Student: An aspartate on one of the target's helices stands out at this site, ringed by side chains from a nanobody binder. The target is a phosphopantetheine-binding protein from Actinomycetes, or possibly one domain of it.

Target: MERQDLRSVVVAAVTDVLAEEPVDDDAADLREQGMTSVEMVSLLMALEDELGIAIPDDLLDPQNFASLERIVATVSPLVAR

Starting nanobody: QVQLVESGGGLVQPGGSLRLSCAASGISSDGNIMGWYRQAPGKQRELVARSFNPDNTRYADSVKGRFTISRDNDKSTVYLQMNSLKPEDTAVYYCNIVAFYDGSWGSEVSWGQGTQVTVSS

The two are predicted to dock like this:
């Protein structure tokens, strides 16, 4: 999967979970846009479904999902088969 | 927070059923994911089933339609109902919990000790 396509999937998943588009800054803190543990669990479900992956337990650190760029960096190796 | 207690493993014939239980105590997290993993000799540990919440579950392709993960809302207990068991399901089964904490924006991963499931004639 191309990096551009991966970012698009991540943006779509975050938009669905937060019920609004993330701000146009990939480093922006998603917690400031309403992401808590509840939303993050929903995001993890969405990412696993859309990407066809299982995120390892040792990567289920909330810091890895704190921004669009962090999420992309976290899942990128998992889709690079 | 401290203990995951697994039960329900054992020896069963092909086509049989087992129900695994994992009782979690001391959980005070803001959110959590509970799951079952298995590891056969000489293989990597693999995800079997994951419960994000009572309504949202995921399964490894090899167990879909045969295994069901569920949660007891009142007791923080997760179950794995295993039907139509095959010799290939022979493994040590581990439960785990990934607990999330909003205050610290952190997580804690806890594992059970494992329970042996053996499917053999």
């Amino acid at each position: 999967m191309e990096r551009q396509d991966l970012r698009s999937v991540v943006v779509a998943a975050v938009t669905d979970v937060l019920a609004e588009e993330p701000v146009d800054d990939d480093a922006a803190d998603l917690r400031e846009q309403g992401m808590t543990s509840v939303e993050m669990v929903s995001l993890l479900m969405a990412l696993e479904d859309e990407l066809g992956i299982a995120i390892p337990d040792d990567l289920l650190d909330p810091q890895n999902f704190a921004s669009l760029e962090r999420i992309v960096a976290t899942v990128s190796p998992l889709v690079a088969r | 927070q401290v203990q995951l207690v697994e039960s329900g493993g054992g020896l069963v014939q092909p086509g049989g059923s087992l129900r695994l239980s994992c009782a979690a105590s001391g959980i005070s997290s803001d959110g959590n994911i509970m799951g079952w993993y298995r590891q056969a000799p000489g293989k990597q540990r693999e995800l079997v089933a994951r419960s994000f919440n009572p309504d949202n579950t995921r399964y490894a392709d090899s167990v879909k339609g045969r295994f069901t993960i569920s949660r007891d809302n009142d007791k923080s207990t997760v179950y794995l109902q295993m039907n139509s068991l095959k010799p290939e399901d022979t493994a040590v089964y581990y439960c785990n919990i990934v607990a999330f904490y909003d205050g610290s924006w952190g997580s804690e991963v806890s594992w059970g000790q494992g329970t042996q499931v053996t499917v053999s004639s």

How do they meet?

Tutor: Every structure and outcome here is a computed prediction, not a measurement. Numbering runs sequentially along each chain, without an antibody scheme. Your aspartate is target D57, which hydrogen-bonds to binder Y37 and N96 and forms a salt bridge with binder R50. In CDR2, the binder's R50 and R58 pair with target E48 and D49, while its F52 lies on target V41, L44 and M45. The binder's CDR3 covers the surface around target S37, M40, L60 and P62.

Student: True or false: the binder's W105F variant binds about as well as the starting design, our first incumbent.

Tutor: True, as predicted, so the incumbent stays. The tryptophan spreads over target R31, M35, T36, M40, P62 and Q63, with hydrogen bonds to P62 and Q63. Phenylalanine keeps only target R31. The contacts don't explain why that loss costs so little.

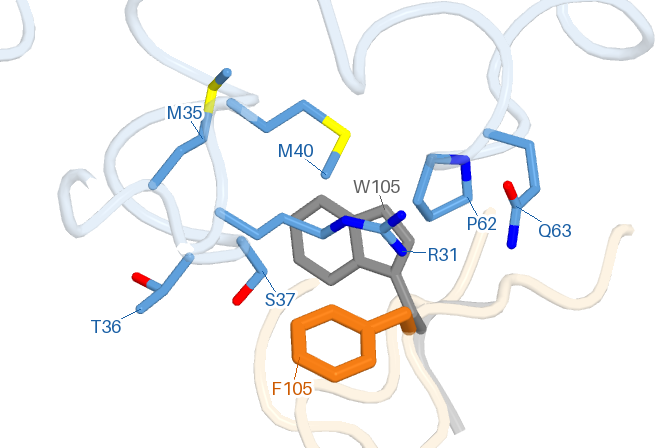
W105F beside target R31, M35, P62 and Q63, with the old side chain gray, the new one orange and target residues blue. Throughout, dashed lines are the polar contacts of just the one model drawn; the text goes by what most predictions agree on, which may be fewer bonds.

Student: Is the F52M variant a tighter or a looser binder?

Tutor: Looser, by prediction. Methionine keeps target V41 and reaches S42 but leaves L44 and M45, and binder R58 loses its salt bridge to target D49. A flat ring probably covers this hydrophobic patch better than a flexible chain.

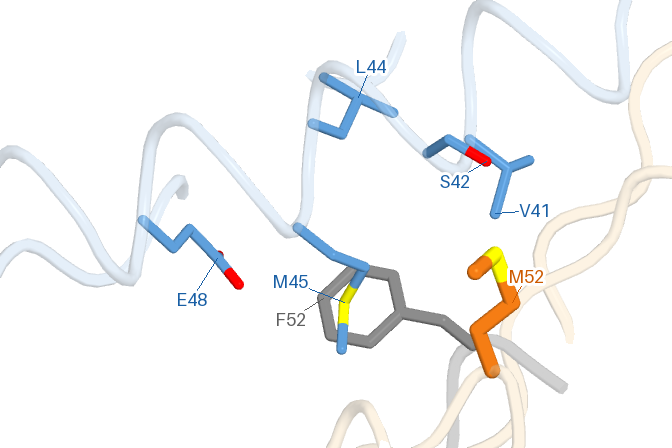
F52M among target V41, S42, L44 and M45.

Student: How would you rate F52R with N56S?

Tutor: Most likely harmful to predicted binding. Arginine keeps target V41 and hydrogen-bonds to S42, but gives up L44 and M45. Serine touches target M45 as asparagine does. The bridge to target D49 goes again. The resemblance to F52M points to the missing ring, though neither edit is isolated.

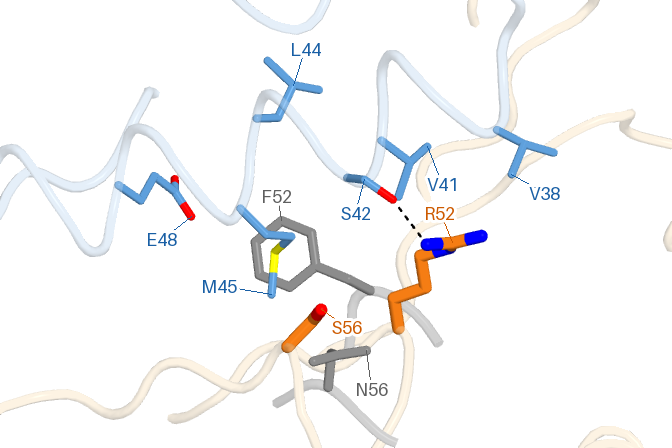
F52R and N56S near target V41, S42, L44 and M45.

Student: Suppose I claim that R50E, N53K, R58V and G106W together leave binding about the same.

Tutor: False; the variant is predicted to bind far worse, and has no reliable placement on the target. In the incumbent, binder N53 and G106 only graze the target, whereas the arginines pair with target E48, D49 and D57. Removing one positive charge and reversing the other plausibly spoils that match, but any of the edits could contribute.

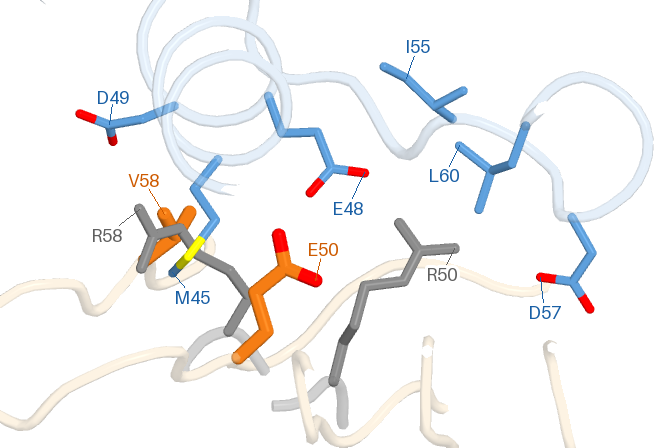
R50E and R58V with target E48, D49, I55 and D57.

Student: Does S107W tighten or loosen binding?

Tutor: It loosens it in the prediction. Serine hydrogen-bonds to the backbone of target L60 and rests on P62. Tryptophan spans target M40, L44, L60, D61, P62 and F65 but lacks that bond, and binder Y37, R50 and N96 lose their polar links to target D57. The extra surface apparently cannot repay those losses.

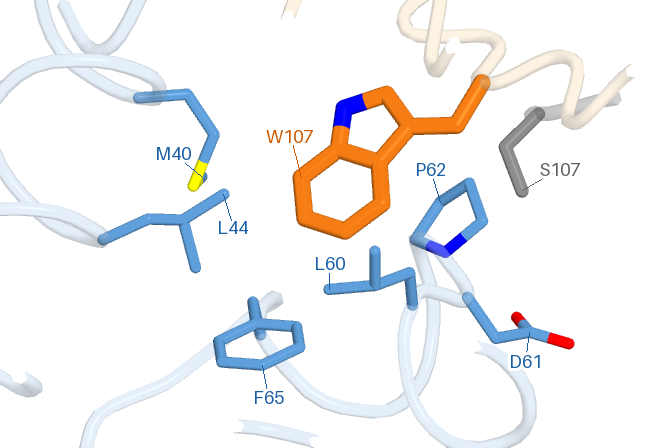
S107W with target M40, L44, L60, P62 and F65.

Student: What is your rating of G31V?

Tutor: Beneficial, the prediction says, and this variant becomes the incumbent. Glycine in CDR1 hardly reaches target S37, while valine settles against S37 and V38. A small hydrophobic side chain probably fills unused space there, although binder F100 loses contact with target V41.

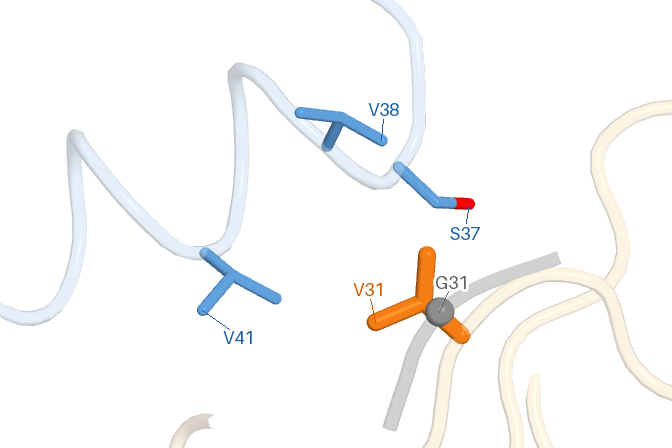
G31V beside target S37, V38 and V41.

Student: True or false: adding G106L and S107R makes little difference.

Tutor: False; computed binding is far worse. Leucine, like glycine, only skims target P62. Arginine keeps the bond to the target's L60 backbone and adds a salt bridge to D61. However, binder N96 loses target D57, and binder V98 loses target D57 and L60, which may outweigh the new bridge.

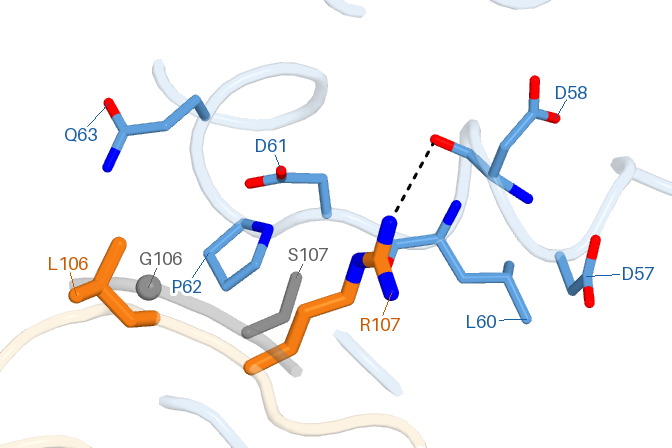
S107R and G106L near target D57, L60, D61 and P62.

Student: Is V109Y tighter or looser than the incumbent?

Tutor: Looser, as modelled. Valine sits at the fringe of target D57, whereas tyrosine lies against target D58. Among other shifts, binder F52 loses target M45. The large ring may disturb how the binder sits.

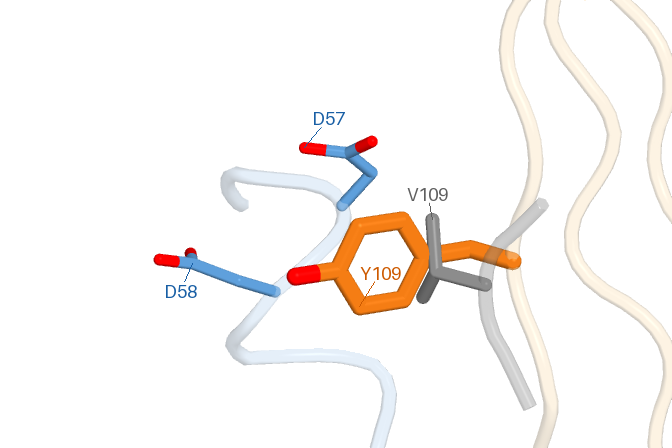
V109Y beside target D57 and D58.

Student: Rate N53M, N56Y, N96G and F100N as a set.

Tutor: Very harmful to predicted binding, and no dependable complex emerges. In the incumbent, binder N53 and N56 lie by target M45, binder N96 bonds to target D57, and binder F100 covers target M40, L60 and P62. Deleting a bonding side chain and making a hydrophobic one polar could both hurt, but the blame can't be divided.

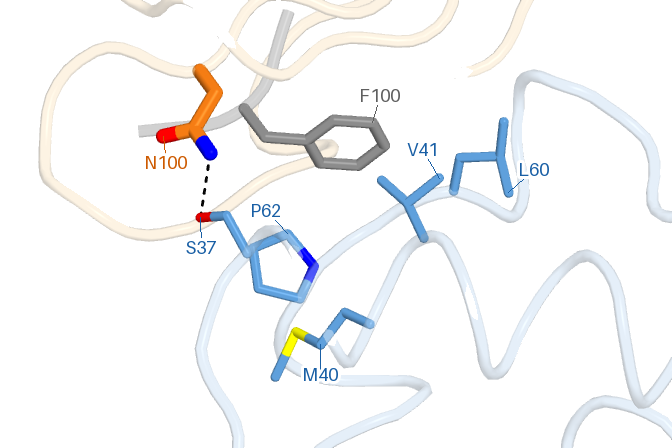
F100N with target M40, L60 and P62.

Student: My claim is that N56F with W105L matches the incumbent. Is that true?

Tutor: No, it is expected to bind far worse. Phenylalanine retains the contact with target M45, but leucine holds none of tryptophan's partners, including target R31, P62 and Q63. Binder R58 also loses its bridge to target D49. Since W105F sheds contacts harmlessly, we can't assume leucine alone is responsible.

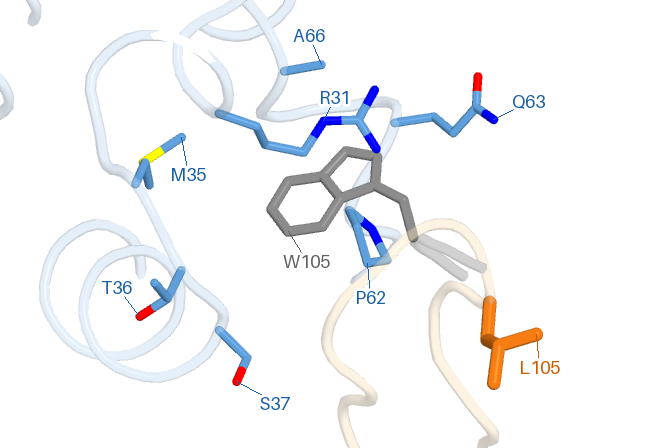
W105L with target R31, M35, T36, P62 and Q63.

Student: Tighter or looser with V98Y, D102Q, G106W and S107R?

Tutor: Far looser by prediction, with the binder's position too uncertain to read new contacts. The edits replace the valine against target D57 and L60, the aspartate bonded to target S37, the glycine near target P62 and the serine bonded to target L60. Every replacement is larger, so crowding is a reasonable guess.

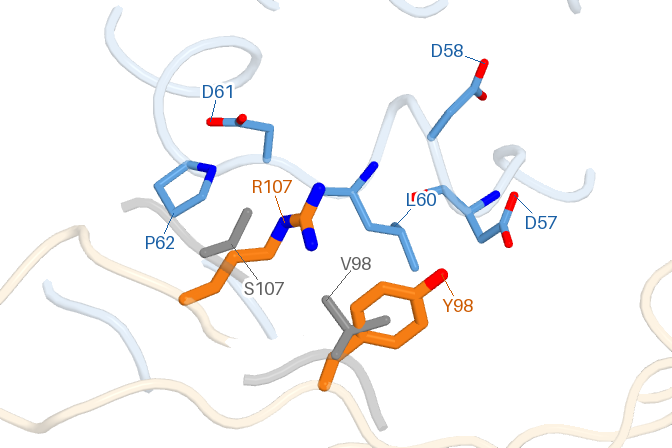
S107R and V98Y with target D57, L60, D61 and P62.

Student: How do F52Y and G106S rate together?

Tutor: Most likely beneficial: predicted binding improves, and both enter the incumbent. Where phenylalanine touches target V41 and M45, tyrosine lies on L44, M45 and E48 and hydrogen-bonds to E48. Serine, like glycine, only brushes target P62. A ring with a polar tip seems suited to a hydrophobic patch bordered by an acid, though G106S may share the credit.

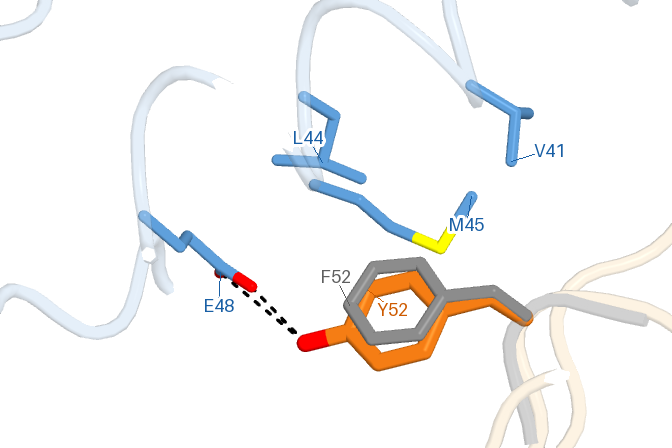
F52Y among target V41, L44, M45 and E48.

Student: True or false: the V109T variant and this incumbent bind about equally.

Tutor: True in the prediction, so valine stays. Both side chains scarcely reach target D57, and their similar shape probably makes them interchangeable here. Binder W105 gains target M40 without evident benefit.

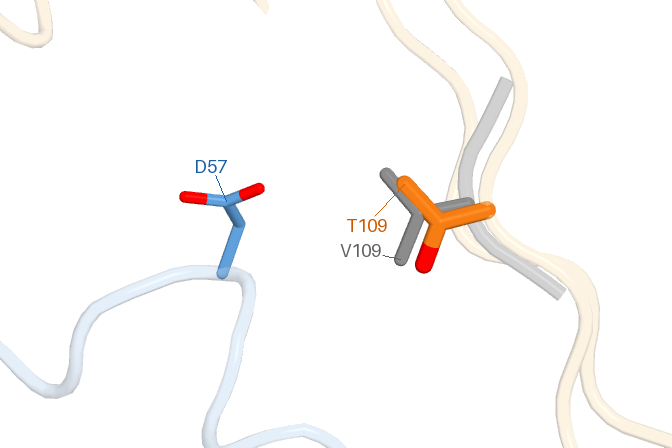
V109T beside target D57.

Student: Does D30R make a tighter or a looser binder?

Tutor: Neither; expected affinity is about level, and the incumbent stands. Aspartate just grazes target S37, and arginine finds no lasting partner, so charge here seems to matter little. Binder D102 gains packing against target S37, while binder V31 loses target V38.

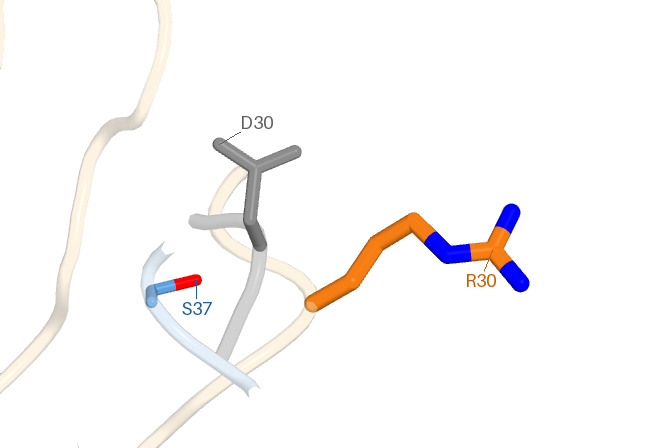
D30R with target S37.

Student: What rating do Y52W and N56R get?

Tutor: Strongly harmful, as computed. Tryptophan touches target V41 and M45 but gives up L44 and the hydrogen bond to E48. Arginine only skims target S42 and M45, where asparagine rests against M45. Either the lost bond or the added bulk could be responsible.

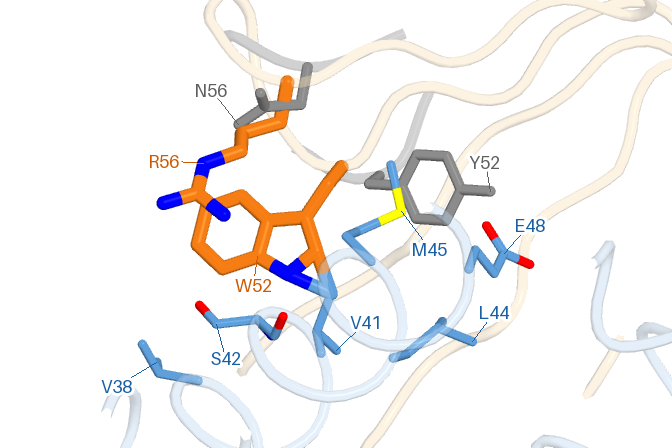
Y52W and N56R near target V41, S42, M45 and E48.

Student: Take D30R, M34W, T57S and G103S together. About equal to the incumbent, true or false?

Tutor: False; the variant is predicted to bind better and becomes the incumbent. None of these positions holds a steady target contact before or after, and binder V31 loses target V38, so the contacts don't explain the gain. D30R alone is neutral, which suggests a role for the other edits or the combination.

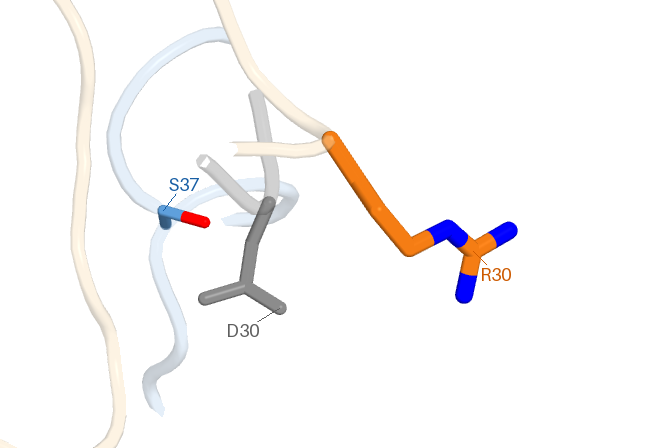
The binder's D30R edit, shown with target S37.

Student: Is F100V with V109L tighter or looser?

Tutor: Neither, by prediction, so these edits aren't kept. Valine retains target S37, M40 and P62 but leaves L60, which binder I33 picks up. Leucine reaches beyond the old valine to rest on target D57 and D58. Small gains and losses may cancel.

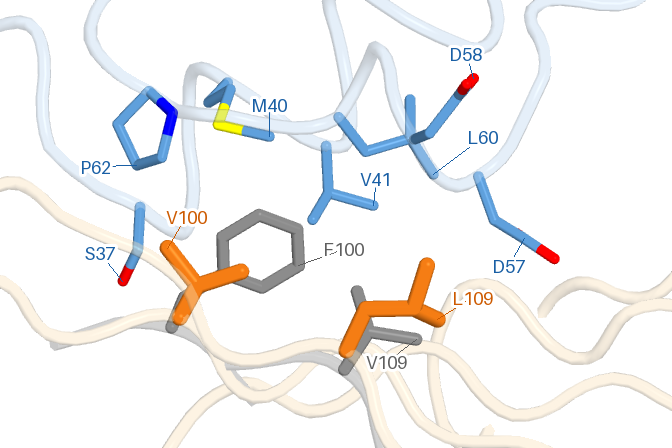
F100V and V109L with target M40, D57, D58, L60 and P62.

Student: How would you rate N53L with S107Y?

Tutor: Most likely harmful to modelled binding. Leucine turns a glancing approach to target V41 and M45 into firm contact. Tyrosine covers target L60, D61 and P62 but forfeits serine's bond to the L60 backbone. That echoes S107W, though N53L can't be cleared.

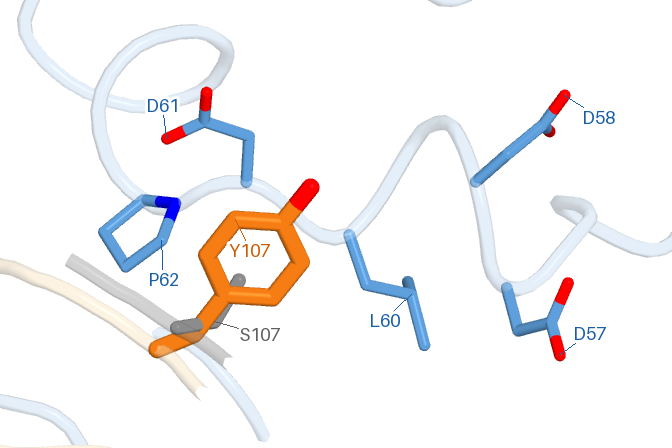
S107Y beside target L60, D61 and P62.

Student: Which design comes out best overall?

Tutor: The one carrying D30R, G31V, M34W, F52Y, T57S, G103S and G106S. It is predicted to bind far better than the start, with a confidently modelled interface.

Its sequence: QVQLVESGGGLVQPGGSLRLSCAASGISSRVNIWGWYRQAPGKQRELVARSYNPDNSRYADSVKGRFTISRDNDKSTVYLQMNSLKPEDTAVYYCNIVAFYDSSWSSEVSWGQGTQVTVSS

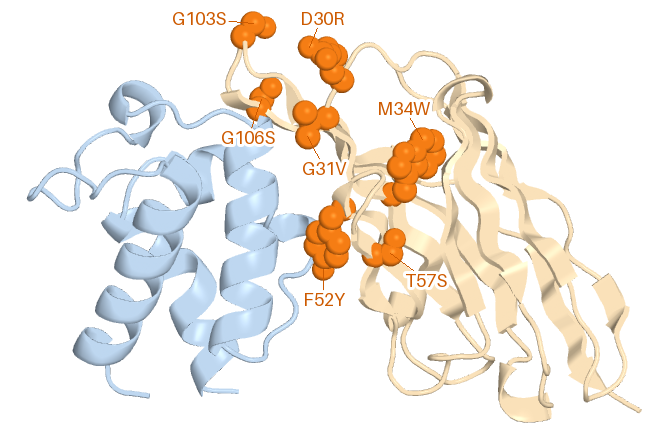
The whole final complex, with the target pale blue, the binder pale orange and side chains that differ from the start as orange spheres.

Student: So what does this target want from a binder?

Tutor: The predictions favor arginines at binder positions 50 and 58, facing target E48 and D49, and hydrogen bonds from binder Y37 and N96 to target D57. At binder 52 they favor a modest aromatic ring over target V41, L44 and M45, apparently best as a tyrosine that also bonds to E48. Around target S37, they favor a small hydrophobic side chain at binder 31, alongside the hydrogen-bonding binder D102.

In CDR3, binder V98, F100 and W105 supply hydrophobic cover around target L60 and P62. Phenylalanine is tolerated at binder 105, as is valine at 100 when paired with V109L. Binder 107 does best as a small serine bonded to the target's L60 backbone.

The predictions disfavor bulk at binder 107, tyrosine at 109 and methionine at 52. Variants that replace binder N56 or the arginine pair also fare poorly, though always with other edits present. Above all, they argue against gaining surface contact at the cost of the polar links to target D57 and L60.